The target is a putative pre-16S rRNA nuclease from Caldilineae.

Target sequence: MNPPETNPPGKLLAVDVGLARIGVAKCDPLGLAAHPLTVIHRTSRRADFAKLAQLVTEEEAQAVICGLPLNMDGSEGPQARSTRRWAERLAYALRTLVGRPIPVIFWDERLSTFAAQEWMAAHDLQRGQVAEDAVAAAVILQSYLDARRQPQPRDFGRIDLPPRDPAARDQDASKRTPIDRG

Starting minibinder sequence: SEKLVMHYEKGAALYKAKLAGEIEVLKLVKEGKKKEAIKILEDLVAANKKVVKQIENDIGDQSDDDKDELNEIKSVLKGEVKEFEKDIKKVKAL

The predicted pose of the binder on its target:
């Protein structure tokens, strides 16, 4: 029996999007183990997206796993809704800056809290030895990788943009076509 | 801009306070200490409202892109106030 095929293979990045900082993690090409990569200190969406596009390109990432900061009871509050809007803007920015659509896949950040403690213990790490925000992103990514190995009904959503209009080869991503203006 | 970065940092501090506050509120409610739980939530409401007002005071001089981002931060903080106010009502009803 073939496993479900909706998940991207290979190299992934994950982000833990805070208001001041974005933790970033990556995995090995086989999708077995997540590792902290870096922390982006936010200055503006445009600057932050440019840094993420550079990382996607450098790491050859096929998708970005985006932590979703749910309320304690599992419901979506203002933070989660803001993260979804941010991720949609990121998906558009990555399509432009990387030159191809990069899926953004949401994952429950709260489910990774228990796994964060286990990850740090398994790697014999103390707080302050590795940038904590990047470790949190690694925990989110590892939780996603572990869940992907099983038939999963859980779905927190994803953003899959179509390719840009190939006829335009648009060099100015900030400019909209007249059709888009309505 | 300096104002946008400053409000990112204030928003991050408020989120940290929210997470810590929610843990403590759950503990206090389990212990039957409703008044103390409500006080924490009221302090979170006041802290979020204060930063909303600061954004409103700072936003007029900003570029259109920075205004959009500041309005997004403000929207999140206003949403959190509504959630805390709902939680206050829930605790009072226990």
């Amino acid at each position: 029996m073939n496993p479900p095929e909706t998940n991207p293979p290979g190299k992934l990045l994950a982000v833990d999007v805070g208001l001041a900082r974005i933790g970033v993690a990556k995995c090995d090409p086989l999708g077995l183990a997540a590792h902290p990569l870096t922390v982006i200190h936010r200055t503006s969406r445009r600057a932050d997206f440019a840094k993420l596009a550079q990382l996607v390109t450098e790491e050859e990432a096929q998708a970005v796993i985006c932590g979703l900061p749910l309320n304690m009871d599992g419901s979506e509050g203002p933070q989660a809704r803001s993260t979804r809007r941010w991720a949609e803007r990121l998906a558009y920015a990555l399509r432009t800056l990387v030159g191809r659509p990069i899926p953004v896949i949401f994952w429950d950040e709260r489910l990774s809290t228990f796994a964060a403690q286990e990850w740090m213990a398994a790697h014999d790490l103390q707080r302050g030895q590795v940038a904590e925000d990047a470790v949190a992103a690694a925990v989110i990514l590892q939780s996603y990788l572990d869940a992907r190995r099983q038939p999963q009904p859980r779905d927190f959503g994803r953003i899959d943009l179509p390719p840009r209009d190939p006829a335009a080869r648009d060099q100015d991503a900030s400019k909209r076509t007249p059709i888009d203006r309505g | 801009s300096e104002k946008l970065v400053m409000h990112y940092e204030k928003g991050a501090a408020l989120y940290k306070a929210k997470l810590a506050g929610e843990i403590e509120v759950l503990k206090l409610v389990k212990e039957g200490k409703k008044k103390e739980a409500i006080k924490i939530l009221e302090d979170l409401v006041a802290a979020n409202k204060k930063v909303v007002k600061q954004i409103e005071n700072d936003i007029g001089d900003q570029s259109d892109d920075d205004k959009d981002e500041l309005n997004e931060i403000k929207s999140v903080l206003k949403g959190e106030v509504k959630e805390f106010e709902k939680d206050i009502k829930k605790v009072k009803a226990l």

Every structure and outcome described here reflects how a prediction model saw the interface, and none was measured in a laboratory.

## Mutant 1: E69K

E69K, in the binder's third helix, was predicted to weaken binding greatly compared with the starting design, which served as the first reference. Binder Glu69 had rested against target Ser44 and Arg45 and made a hydrogen bond to the Arg45 backbone. With lysine there, the binder could not be placed with confidence. Lysine cannot accept a hydrogen bond as a carboxylate does, and its positive charge probably suited the neighbouring arginine poorly. The mutation was dropped.

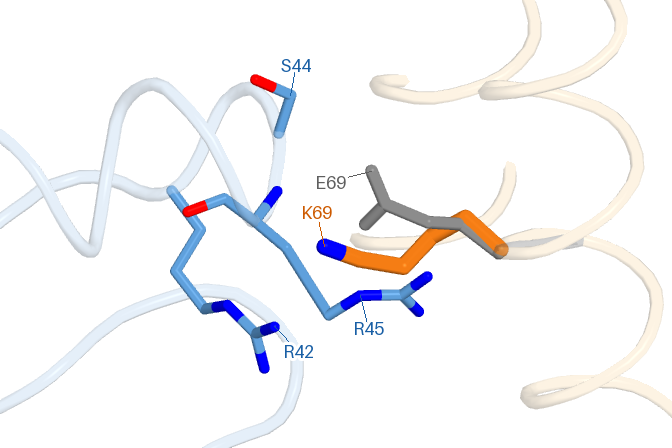
E69K laid onto the earlier design's pose, with the old side chain in gray, the new one in orange, and target Arg42, Ser44 and Arg45 in blue. Each close-up shows one of several predicted models, with close polar atoms joined by dashes; some don't hold up in repeat predictions, and the text doesn't count them.

## Mutant 2: E69T

With E69T, the modelled interaction became much weaker. No reliable pose emerged, so there were no new contacts to compare with those of binder Glu69. Threonine is neutral, which suggested that repulsion was not the whole problem with lysine: simply losing the acidic group beside target Arg45 might be costly. The starting design remained the reference.

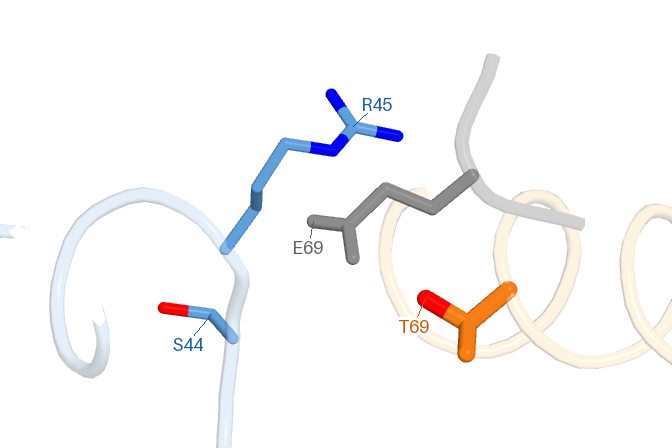
E69T on the binder, beside target Ser44 and Arg45.

## Mutant 3: E69D

E69D shortened the same side chain by one carbon and was predicted to be advantageous. Binder Asp69 no longer lay against target Ser44, but it kept the packing on target Arg45 and the hydrogen bond to its backbone. It also formed a salt bridge with Arg45, which Glu69 had not done.

The shorter side chain apparently put the carboxylate where it could engage both the backbone and the charged end of the arginine. Aspartate and glutamate carry the same charge, but their different reach can matter. This mutant became the reference.

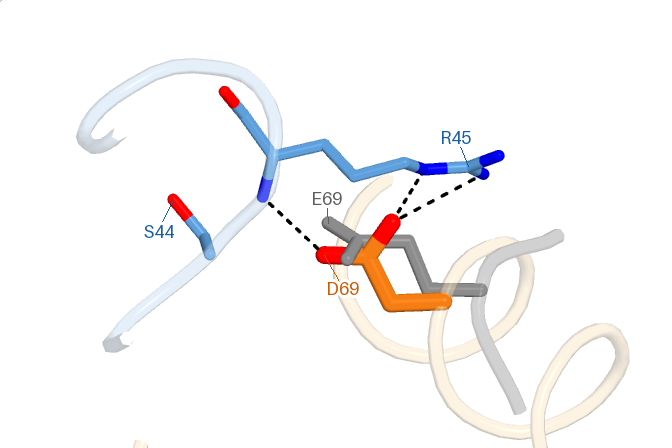
The binder's E69D mutation, shown with target Ser44 and Arg45.

## Mutant 4: Y15F

In the binder's first helix, Y15F was predicted to be highly damaging. Phe15 lay against target Gln79 as Tyr15 had, and binder Tyr8 even gained a contact with target Ala20, so the contacts did not explain the loss. Phenylalanine lacks only the hydroxyl of tyrosine, which hinted that this polar group was useful, although no hydrogen bond had been identified for it. Tyr15 was retained.

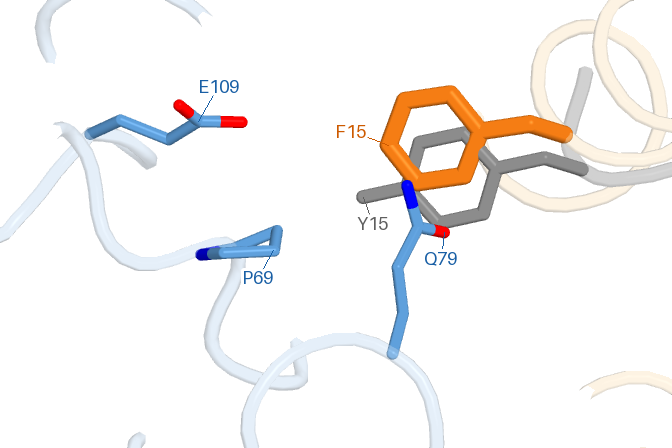
Y15F on the binder, with target Pro69, Gln79 and Glu109.

## Mutant 5: D69Q

Placing an amide at binder position 69 through D69Q made the modelled interaction far weaker. Where Asp69 had held target Arg45 by a salt bridge and a backbone hydrogen bond, the mutant had no dependable placement. Glutamine can form hydrogen bonds, but it is uncharged and longer than aspartate. Together, the variants at this position pointed to a need for negative charge, preferably on a short side chain. The reference kept Asp69.

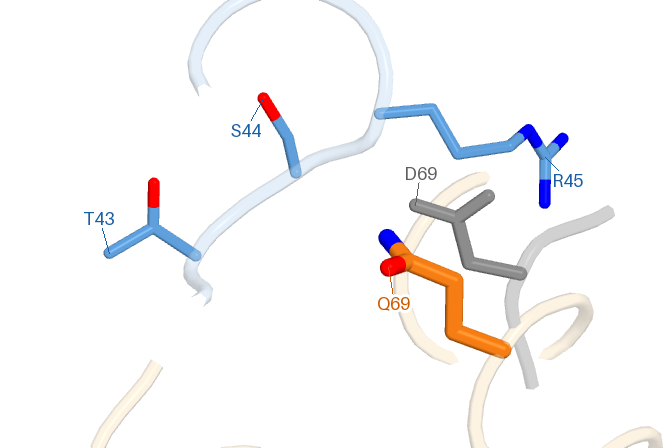
The binder's D69Q mutation near target Thr43, Ser44 and Arg45.

## Mutant 6: K18V

K18V, in the first helix, was predicted to weaken binding sharply. Binder Lys18 had only grazed target Asn71 and Gln79. Val18 made no consistent contact with the target, and in the third helix binder Glu80 lost its packing against target Pro78.

Such faint original contacts hardly accounted for so large an effect. Valine branches close to the backbone and is less suited to a helix than lysine, so it may have altered how the binder sat on the target. It was not carried forward.

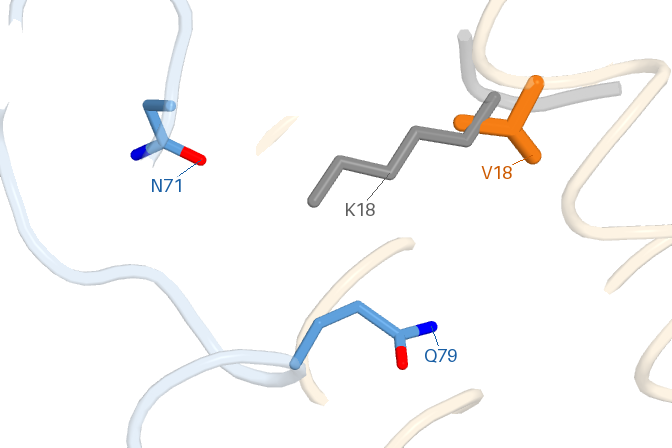
K18V on the binder, alongside target Asn71 and Gln79.

## Mutant 7: L4F

The modelled interaction was much weaker with L4F, near the start of the first helix. Binder Leu4 had leaned on a loop residue of the target, Ser44, whereas the mutant's position on the target was uncertain. A larger, rigid ring may have been hard to accommodate against that loop, although no clash could be established without a trustworthy pose. The reference was unchanged.

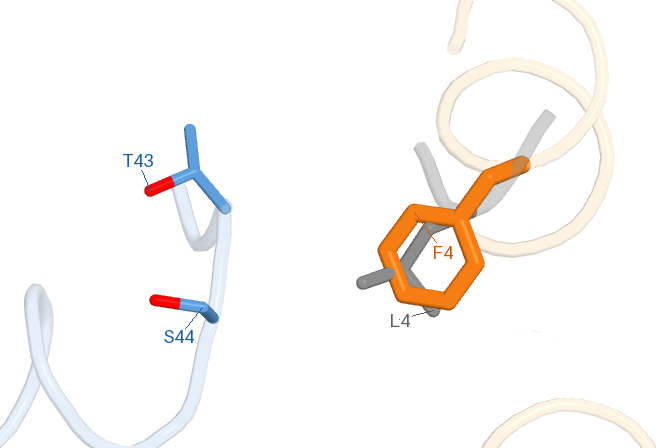
The binder's L4F mutation next to target Thr43 and Ser44.

## Mutant 8: Y15I+E22P

Y15I+E22P changed two positions in the first helix and was predicted to be severely damaging. In the reference, binder Tyr15 packed against target Gln79 and binder Glu22 just brushed target Met72. The double mutant yielded no convincing arrangement of the complex.

Either mutation could have been responsible. Isoleucine removed both the ring and the hydroxyl of tyrosine, while proline lacks the backbone amide hydrogen that helps hold a helix together. Their effects could not be separated, and both were discarded.

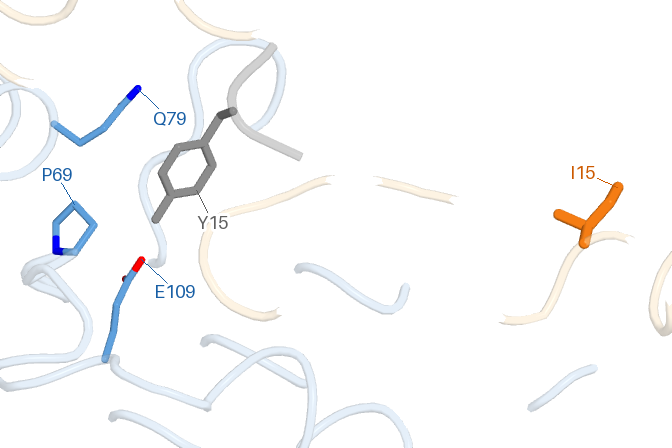
Y15I from the double mutant, laid onto the earlier design's pose, with target Pro69, Gln79 and Glu109.

## Mutant 9: E72Q

Predicted binding fell steeply with E72Q, in the third helix. Binder Glu72 had reached a target helix, making a hydrogen bond to Ser82 and a salt bridge with Arg85. The mutant could not be positioned reliably. Glutamine is nearly the same size as glutamate and could in principle still bond to a serine, so the missing charge opposite Arg85 was the likeliest cause. Glu72 stayed.

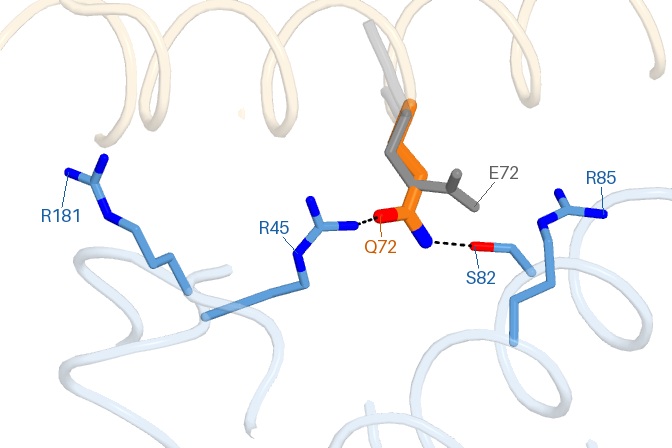
E72Q on the binder, with target Arg45, Ser82, Arg85 and Arg181.

## Mutant 10: L4K

L4K put a positive charge at binder position 4 and was predicted to weaken binding greatly. The pose in which Leu4 met target Ser44 gave way to an uncertain one. Since both an aromatic and a long charged side chain had fared badly, a moderately sized aliphatic residue seemed to suit this spot, whether for its fit against the target or for the binder's own fold. The reference still carried only E69D.

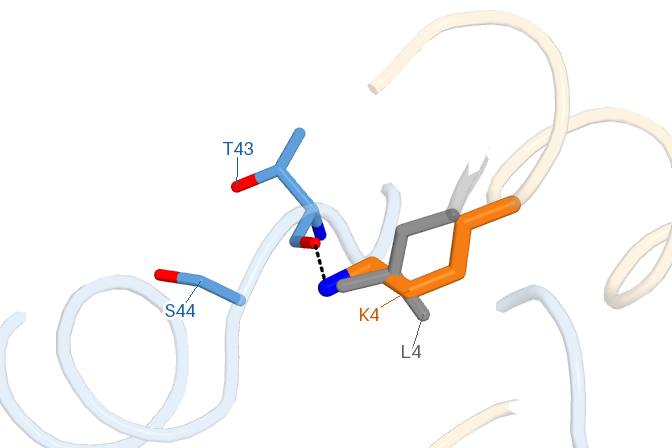
The binder's L4K mutation beside target Thr43 and Ser44.

## Mutant 11: E9D+K18W

Combining two first-helix mutations as E9D+K18W left the modelled interaction far weaker. Both original residues had made only light contact, binder Glu9 with target Ala20 and Arg21, and binder Lys18 with target Asn71 and Gln79. No well-defined complex was obtained for the mutant.

Aspartate may have been too short to approach Arg21, or the loss of Lys18 may have mattered, as it appeared to with K18V. Tryptophan also added considerable bulk. Neither mutation could be blamed individually, and neither was kept.

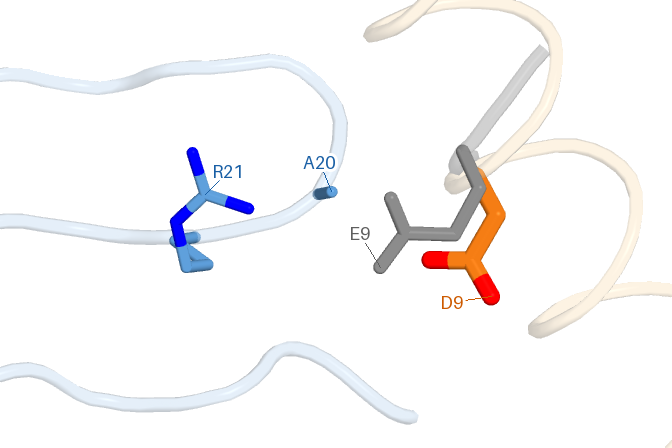
E9D from the double mutant, shown with target Ala20 and Arg21.

## Mutant 12: E22D+L26A

E22D+L26A, farther along the first helix, was predicted to strengthen binding. Binder Asp22 skimmed target Met72 much as Glu22 had. Binder Ala26 now touched that methionine lightly too, whereas Leu26 had made no lasting contact with the target.

Smaller side chains may have let this part of the helix settle more comfortably by the Met72 loop. The contact changes were too slight to establish that, or to assign the gain to one mutation. Both joined E69D in the new reference.

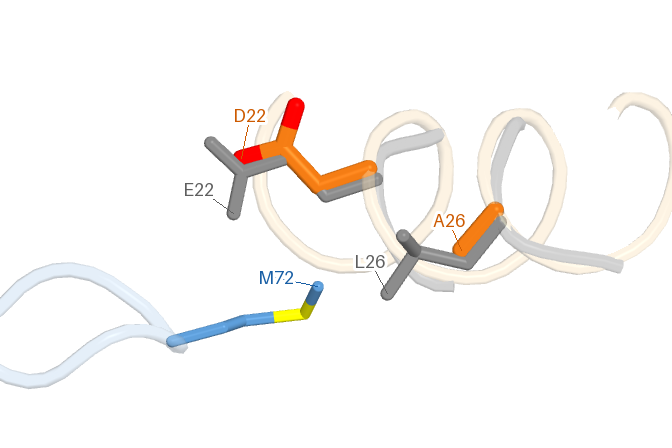
E22D+L26A on the binder, near target Met72.

## Mutant 13: Y8R

With Y8R, in the first helix, the modelled interaction became much stronger. Binder Tyr8 had packed against target Leu19, Arg42, Thr43 and Ser44, with a hydrogen bond to Arg42. Arg8 instead made hydrogen bonds to the backbones of Leu19 and Thr43, while lying against Leu19, Ala20 and Arg42.

Arginine can donate hydrogen bonds in several directions, and loops often leave backbone carbonyls free to accept them. Linking these two target loops probably outweighed the cost of a positive charge close to target Arg42. The gain also came despite the loss of binder Leu4's packing on target Ser44 and of a backbone hydrogen bond between binder Asp68 and target Arg45. Y8R was added to the reference.

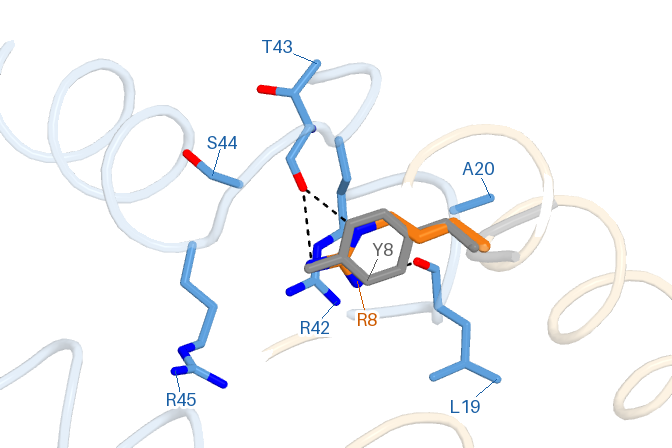
The binder's Y8R mutation among target Leu19, Ala20, Arg42, Thr43, Ser44 and Arg45.

## Mutant 14: D22E+A26K

D22E+A26K was predicted to be tolerated, leaving binding about the same. The restored binder Glu22 lost the faint contact that Asp22 had made with target Met72, while binder Lys26 grazed Met72 as Ala26 had. Longer side chains were therefore acceptable here, at least as a pair and with Arg8 present, which argued against a strict need for small residues at this edge of the interface. The reference kept Asp22 and Ala26.

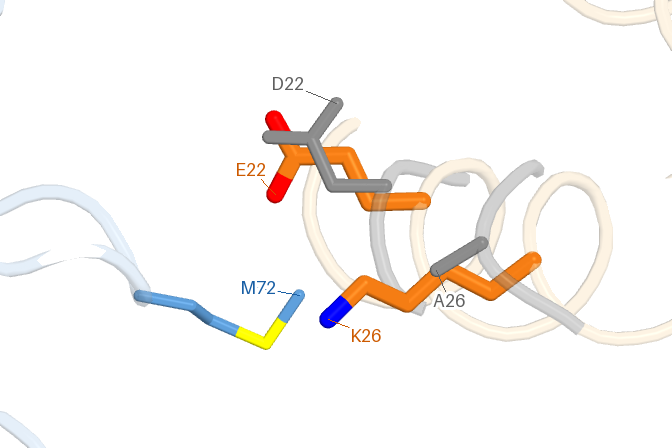
D22E+A26K on the binder, shown with target Met72.

## Mutant 15: E80F

Predicted binding was essentially unchanged by E80F, in the third helix. Binder Glu80 had rested on target Pro78, and Phe80 covered both Pro78 and Gln79. Glu80 made no salt bridge in the reference, which may explain why its charge was dispensable when that of binder Glu72 was not. The ring's broader contact brought no clear benefit, and the mutation was not adopted.

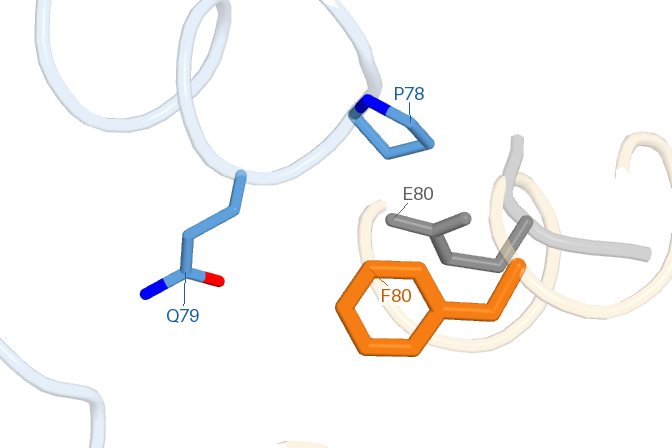
The binder's E80F mutation against target Pro78 and Gln79.

## The resulting design

The best design was mutant 13, which carried Y8R+E22D+L26A+E69D. Its modelled interaction was far stronger than that of the starting design, and its interface was predicted with confidence.

Final sequence: SEKLVMHREKGAALYKAKLAGDIEVAKLVKEGKKKEAIKILEDLVAANKKVVKQIENDIGDQSDDDKDDLNEIKSVLKGEVKEFEKDIKKVKAL

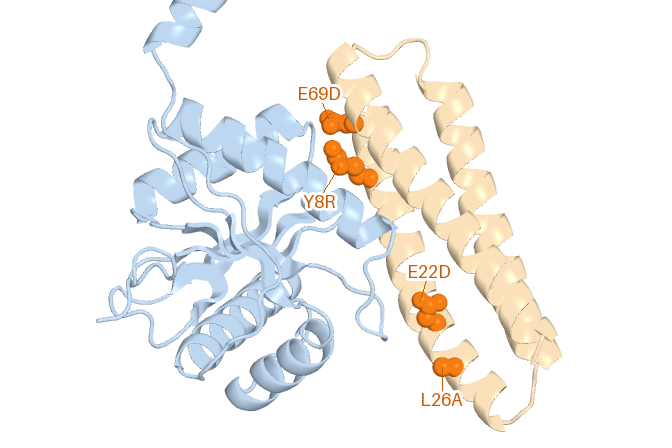
The whole final complex, with the target in pale blue, the binder in pale orange and the side chains that differ from the start as orange spheres.

## What the predictions favored

On the binder's third helix, the predictions favored acidic side chains paired with target arginines. Position 69 did best with aspartate, which engaged both the backbone and the charge of target Arg45. Glutamate was second best, and lysine, threonine and glutamine were far worse. Position 72 favored glutamate over its neutral amide, opposite target Ser82 and Arg85. Binder Glu80 and Glu83 packed against target Pro78, and position 80 also accepted phenylalanine.

On the first helix, the largest predicted gain came from arginine at position 8, bonded to the backbones of target Leu19 and Thr43. Even this arginine-rich surface thus had room for a positive residue with suitable hydrogen-bond partners. Position 15 favored tyrosine against target Gln79. In the final complex, binder Val5 also packed against target Thr43, and binder Glu9 formed a salt bridge with target Arg21, though neither position was tested alone. Near target Met72, binder positions 22 and 26 did well as aspartate and alanine, and about equally well as glutamate and lysine.

The predictions argued against removing the negative charge at binder position 69 or 72, or the hydroxyl of Tyr15. They also favored keeping binder Leu4 and Lys18, where the replacements tried were costly despite modest contacts. Proline within the first helix is best avoided on general grounds, although it was tried only alongside another mutation.